The target is an acyl-CoA thioesterase from Sutterellaceae.

Target sequence: MFDGITKFEVQVKPEDLDELNHVNNVVYMRWLEMAAREGSADAGWPTERYFREGLGAWVVRKHWIEYLRDCKLGDIIEVYTWVQEFSVSTSLRRYAMKVNGKLCCVAATEWVYIDLKTRRASELPEQVESCFRIVPADDPRLKELGIARPVRYLPTAMRTTHGA

Starting minibinder sequence: NYYEEPEFELHLHFPDPDFNKKLEEPQREYLEKIEKLKEKGDISEEEAEKLFDDYFDKAIKLVEEYLKKNQ

In silico complex, binder last:
Amino acid sequence: MFDGITKFEVQVKPEDLDELNHVNNVVYMRWLEMAAREGSADAGWPTERYFREGLGAWVVRKHWIEYLRDCKLGDIIEVYTWVQEFSVSTSLRRYAMKVNGKLCCVAATEWVYIDLKTRRASELPEQVESCFRIVPADDPRLKELGIARPVRYLPTAMRTTHGA
Amino acid sequence: NYYEEPEFELHLHFPDPDFNKKLEEPQREYLEKIEKLKEKGDISEEEAEKLFDDYFDKAIKLVEEYLKKNQ
Repeated sequence: MFDGITKFEVQVKPEDLDELNHVNNVVYMRWLEMAAREGSADAGWPTERYFREGLGAWVVRKHWIEYLRDCKLGDIIEVYTWVQEFSVSTSLRRYAMKVNGKLCCVAATEWVYIDLKTRRASELPEQVESCFRIVPADDPRLKELGIARPVRYLPTAMRTTHGA
Repeated sequence: NYYEEPEFELHLHFPDPDFNKKLEEPQREYLEKIEKLKEKGDISEEEAEKLFDDYFDKAIKLVEEYLKKNQ
């Protein structure tokens, strides 16, 4: 049974580096996207299932990312992701990345669920929401894995909706 | 460090790497058009929504075609 925390690995390749031999920020964003895909798939909701069932799609509203340590060519990055909370039409997804047992990146994404027909935010279907295991910020597994470090972000209750 | 992505970026990531690359084209077109609007000054909400709707339609059409082939 899926316990709410997804883990996979990526390796830093030459094409991931900028001219200063740092991992390019766009690569970190790609890794967040991969993590969200894998996390939803582990919950039983890969992208293709949403479409086959005629439901919705997730749209990034905002990312928050903190770069803690450099990653080097050839490093194996352990990528962790989990959903910290749902609100009516939104999901707050968390991420942590480790290299050599130490945190190198922490991140959060606010996702908005969009109805495929209306192209507007909608409530999460019960059949989707019920499959995700919420991992709150104080879940002891986060500390045990060394991934509990918070990310600075605006609380969902304080955000202002744009295109409304 | 704090980084803000475009507000309406679709999350369409599939296990097929060639298809994921194909999905990048409508996103790239969208981002280019938004960039051009920023260069001209203010982006109206109506103009931004129109560009997103066009991007959304193209991306969804590609996904629907892909899923038909893989059913």

All structures and binding effects described here are predicted by computation, and none is measured in the laboratory.

## E7N/L67T

The binder mutant E7N/L67T scores about the same as the starting design. Loop position 7 only grazes the target with either side chain. L67, in the binder's second helix, rests against target E48, F51 and R52, which the smaller threonine does not steadily reach. New contacts elsewhere, including a hydrogen bond from binder H13 to target R37, may offset the loss. Neither replacement is kept.

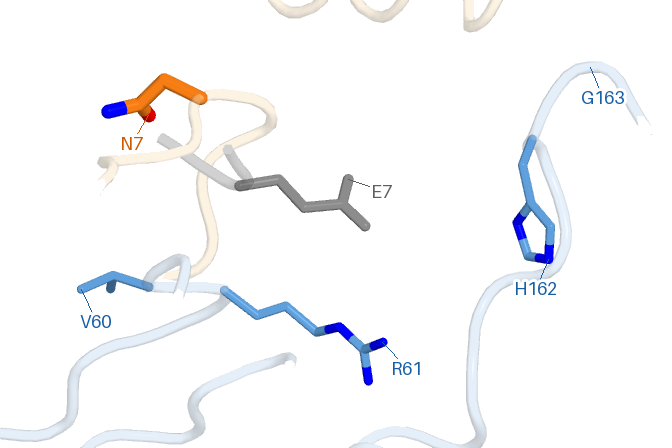
E7N near target V60 and R61, with the old side chain in gray, the new one in orange and target residues in blue. In every panel, a dashed line is a polar contact in that particular model; a bond that most other predictions lack is treated as absent in the text.

## H11I

With H11I, predicted affinity is essentially unchanged. The loop histidine touches target E33, A36, R37, W58 and W111 and hydrogen-bonds to the backbones of R37 and W58. Isoleucine gives up those bonds and sits against E33, V60 and W111, so nonpolar contact seems an even trade here. The starting design remains the best design so far.

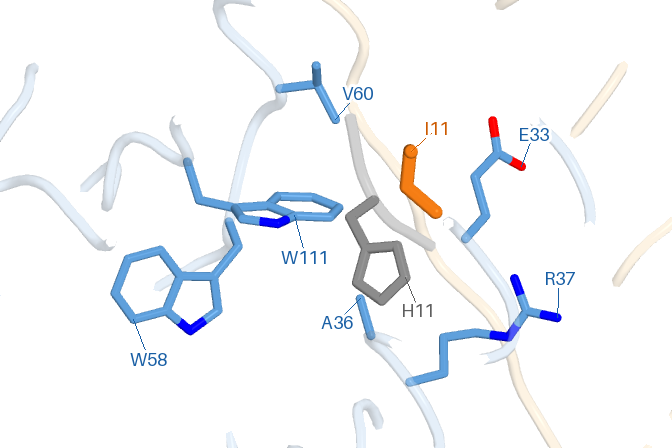
H11I among target E33, A36, R37, W58, V60 and W111.

## Y2E

Y2E leaves the modelled interface about as good as before and is not adopted. The tyrosine lies against target K62 and W64 and hydrogen-bonds to K62. Glutamate holds no lasting contact, even with that lysine's opposite charge nearby, which suggests that this end of the binder contributes little.

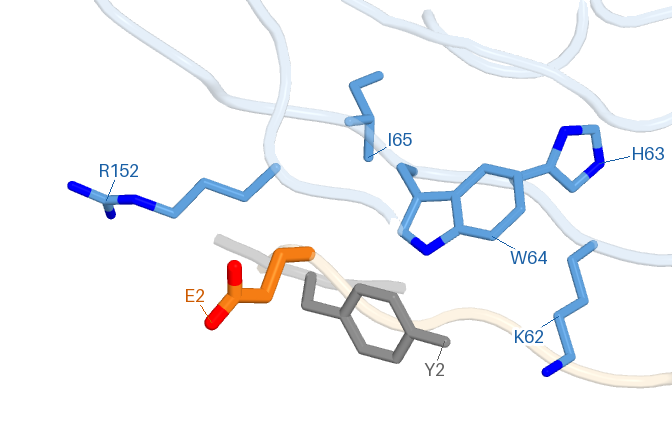
Y2E beside target K62, H63 and W64.

## Y3Q/L12M

Y3Q/L12M is level with the starting design by the score. Binder Y3 only brushes the target, and glutamine has no steady contact. In the loop, L12 leans on target F51; methionine keeps that contact and adds T47 as the pose shifts. Another hydrophobic side chain appears acceptable at 12, but the pair brings no gain and is dropped.

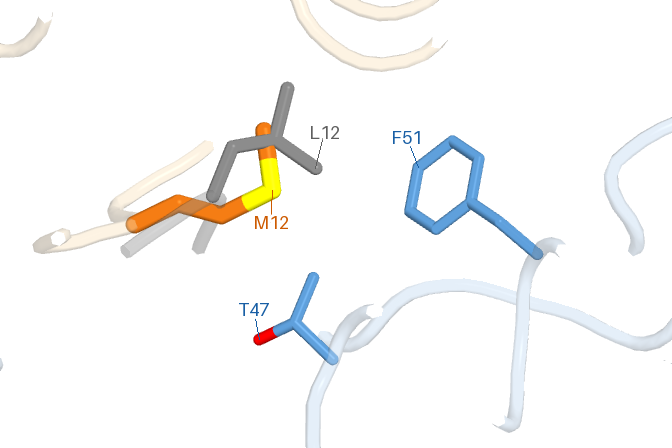
L12M with target T47 and F51.

## D57N

D57N is predicted to neither stabilize nor destabilize the complex. In the second helix, the aspartate forms a salt bridge with target R119. Asparagine, similar in shape but neutral, hydrogen-bonds to the same arginine, so a polar partner may be enough without the charge. D57 stays.

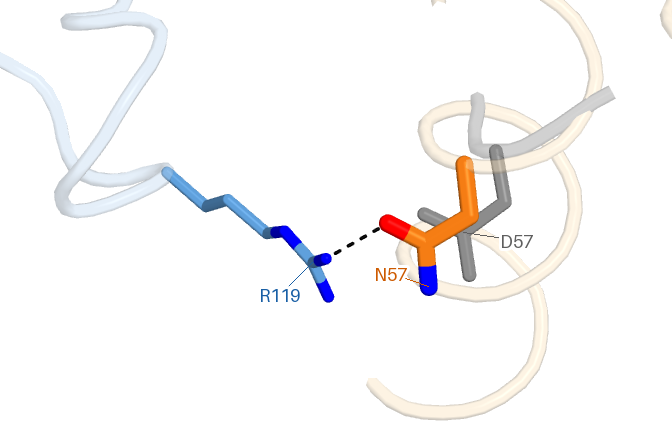
D57N next to target R119.

## E7Y/E49F

For E7Y/E49F, predicted affinity hardly moves. Tyrosine at 7 skims target V60, much as glutamate does. Binder E49, in the second helix, loses its salt bridge to target R120 when it becomes phenylalanine, which makes only glancing contact. That charge pair seems dispensable, perhaps because water competes for it. The mutant is set aside.

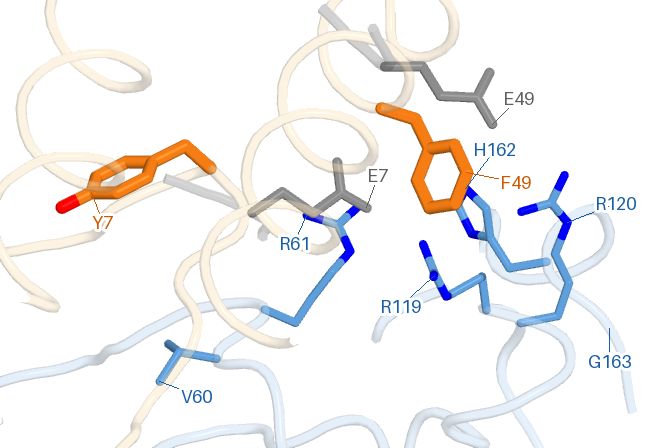
E7Y and E49F, with target V60, R61, R119 and R120.

## E49Q/F56L

The modelled interface of E49Q/F56L is on a par with the starting one. Glutamine at 49 still touches target R120, without the salt bridge. Further along the helix, F56 covers target I114, L116 and R119, while the smaller leucine reaches only R119. Binder H13 gains a hydrogen bond to R37, and the separate effects cannot be untangled. The starting design is retained.

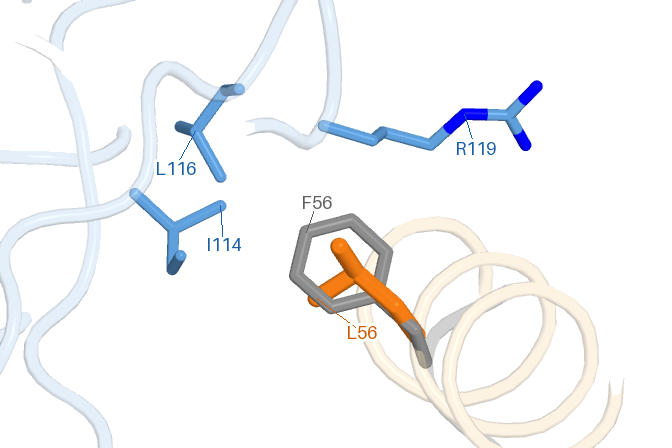
F56L facing target I114, L116 and R119.

## H11P

H11P is predicted to stabilize the complex greatly and becomes the best design so far. Proline gives up the histidine's hydrogen bonds to target R37 and W58 and nestles against E33, V60 and W111. The pose shifts, and binder F56 gains contact with target A57 and V59, while the salt bridge from binder E49 to R120 disappears.

Isoleucine touches the same target residues without any benefit, so those contacts alone do not explain the gain. A likelier cause is proline's ring, which restricts the backbone and may hold the loop in a shape that seats the binder better.

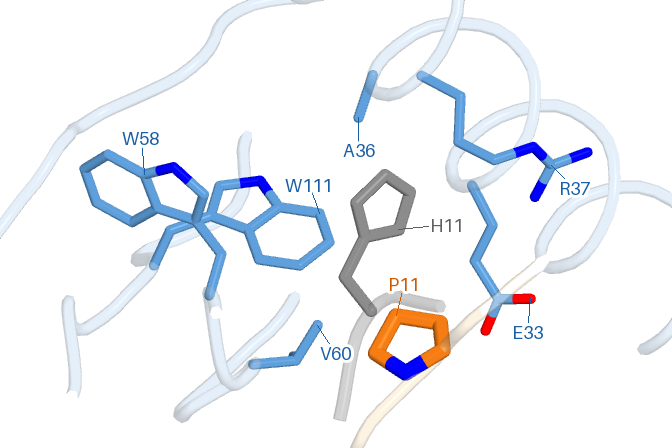
H11P with target E33, A36, R37, W58, V60 and W111.

## Y3L/F8L

Added to H11P, Y3L/F8L is superior by the score, and both replacements are carried forward. Position 3 has no steady target contact before or after. At loop position 8, leucine lies against target V59 and R61, just as phenylalanine does. The contacts do not account for the improvement, and neither replacement can be credited alone.

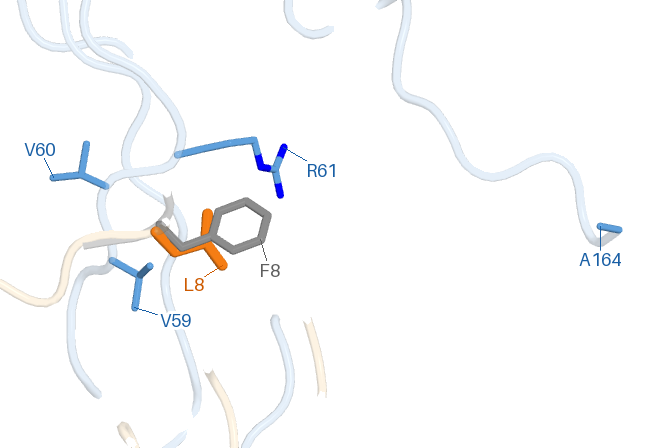
F8L alongside target V59, V60 and R61.

## Y2F

Y2F makes no real difference to predicted affinity relative to Y3L/F8L/H11P, which remains the best design so far. In this background, binder position 2 has no persistent contact as either tyrosine or phenylalanine, so removing the hydroxyl breaks no bond to the target.

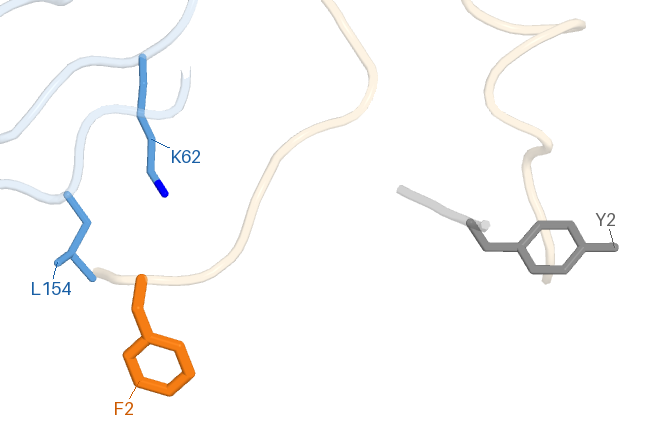
Y2F near target K62 and L154, with the old binder superimposed on the new pose.

## F52M

With F52M, the modelled interface deteriorates sharply, and the mutant is discarded. The phenylalanine, in the second helix, presses against target V59, whereas methionine finds no stable contact. Binder F56 also loses target A57, and binder E9 loses its side-on contact with V60 and its hydrogen bond to H63. A new salt bridge from binder D53 to R120 does not compensate. The rigid ring probably supports both helix and loop in a way that a flexible chain cannot.

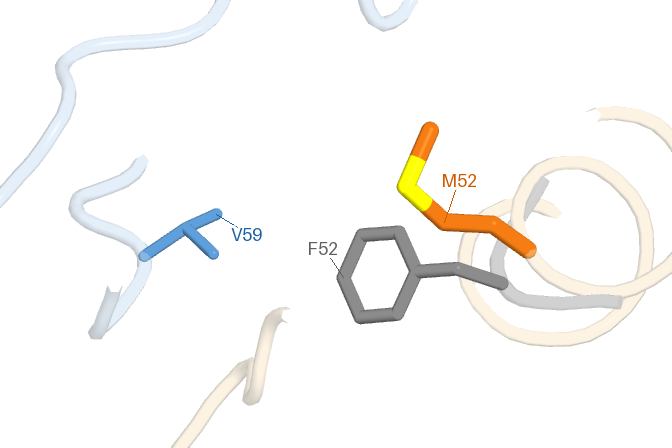
F52M opposite target V59.

## E5K

E5K ties with the best design so far by the score and is not kept. The glutamate, near the binder's N-terminus, makes only faint contact with target K62, and lysine makes none that lasts. Binder L8 also slips off target R61. Tolerance of a charge reversal suggests that position 5 matters little.

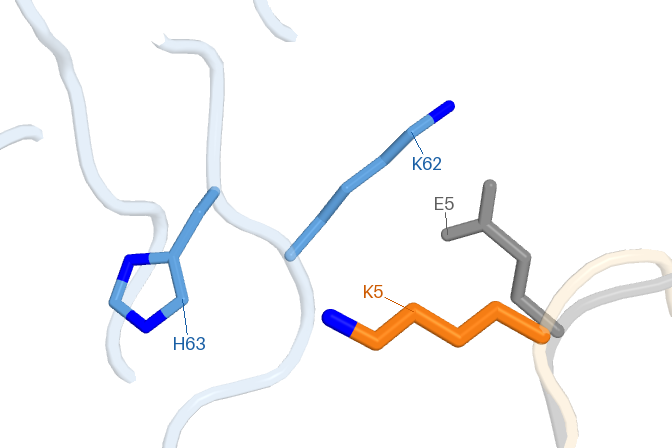
E5K near target K62 and H63.

## E7P/F52W

Predicted affinity is lower for E7P/F52W, so both replacements are dropped. Position 7 remains peripheral. Tryptophan at 52 leaves target V59 and hydrogen-bonds to the backbone of R119 instead. The pose shifts, and binder E9 again loses its hydrogen bond to target H63. The larger ring may fit poorly where phenylalanine sits, although a proline at 7 could also distort the loop.

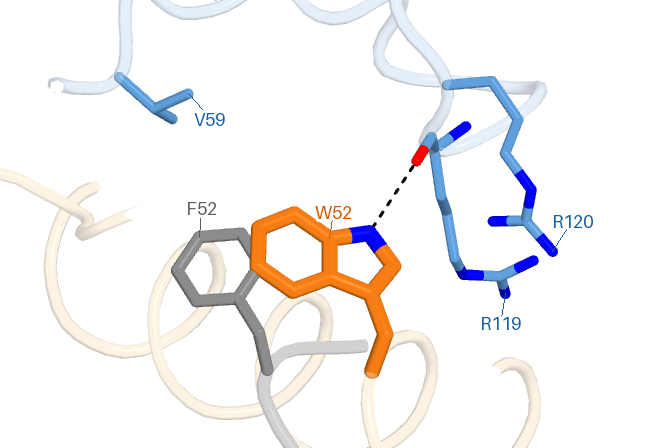
F52W with target V59, R119 and R120.

## N1S/I60M

N1S/I60M is inferior to the best design so far by the score and is not adopted. Binder residue 1 has no steady contact in either form. In the second helix, I60 spans target F51 and L116, while methionine holds only F51. Losing that hydrophobic bridge is the more plausible cause, though I60M is not tested alone.

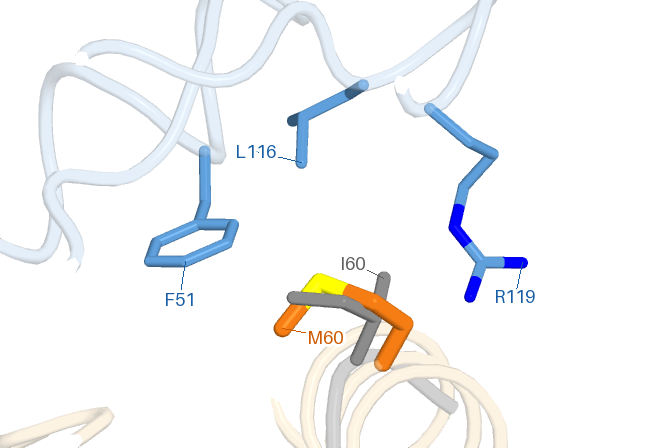
I60M beside target F51, L116 and R119.

## L12Q

L12Q is predicted to destabilize the complex severely, so leucine stays. The leucine's contact with target F51 vanishes, and the glutamine residue instead hydrogen-bonds to E33 through its backbone. As the pose shifts, binder P11 loses E33 and binder E9 loses its hydrogen bond to H63. Since the earlier mutant with methionine keeps F51 and holds its score, the likely problem is a polar amide where the aromatic surface needs a nonpolar partner.

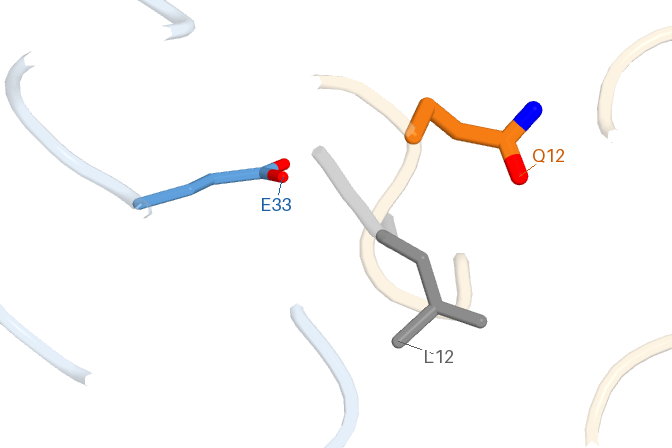
L12Q and target E33, with the old binder overlaid on the new pose.

## E5D/P11I

Predicted affinity is far lower with E5D/P11I, and the mutant is not carried forward. Aspartate at 5 just grazes target R61 instead of K62. Isoleucine at 11 keeps proline's contacts with E33, V60 and W111 and even adds a backbone hydrogen bond to W58, but binder L8 loses R61 and binder E9 loses its bond to H63. Because position 5 tolerates lysine, and isoleucine at 11 is earlier no better than histidine, removing the proline is the probable cause, though this pair does not isolate it.

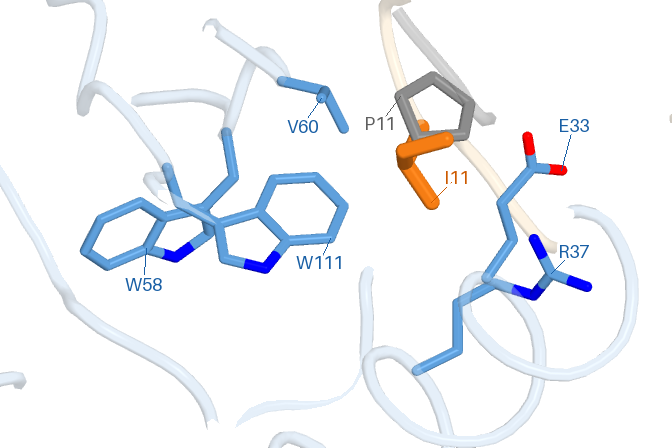
P11I among target E33, R37, W58, V60 and W111.

## E35A

The modelled interface neither improves nor deteriorates appreciably with E35A. The position lies in the binder's first helix and has no steady target contact as glutamate or alanine, which fits the neutral result. The replacement is not kept.

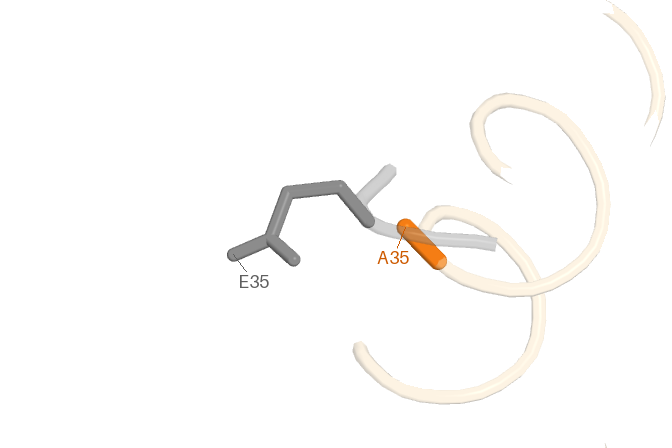
E35A, with no target residue close enough to be drawn.

## The resulting design

The best design overall is Y3L/F8L/H11P. It is far superior to the starting design by the score, and its interface is predicted with confidence.

Final sequence: NYLEEPELELPLHFPDPDFNKKLEEPQREYLEKIEKLKEKGDISEEEAEKLFDDYFDKAIKLVEEYLKKNQ

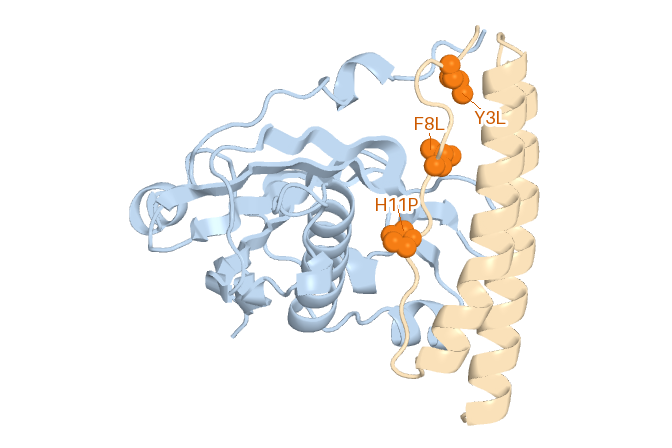
The final complex, with the target in pale blue, the binder in pale orange and the side chains that differ from the start as orange spheres.

## What this target wants

The predictions favor a binder loop lying along the target strand around V59 and V60, backed by a helix with a hydrophobic face. In the loop, they favor proline at 11, against target E33, V60 and W111, and a nonpolar side chain at 12, against F51. Leucine at 8 covers V59 and R61, though its benefit is seen only together with Y3L. Binder E9 pairs with the V60 backbone and hydrogen-bonds to H63; it is never replaced, but the H63 bond is missing from all the mutants that fare worst.

On the helix, the predictions favor phenylalanine at 52 against target V59 and, less certainly, isoleucine at 60 between F51 and L116. Binder F56, V63 and L67 extend this face, although mutants with smaller residues at 56 or 67 hold their score in the starting background. Salt bridges to target R119 and R120 appear optional, and binder positions 2, 5 and 35 tolerate the replacements tried.

The changes to avoid are a polar side chain at 12, a flexible or probably a bulkier one at 52, and loss of the proline at 11. In these models, new hydrogen bonds and salt bridges do not make up for disturbing the loop's shape or the hydrophobic fit.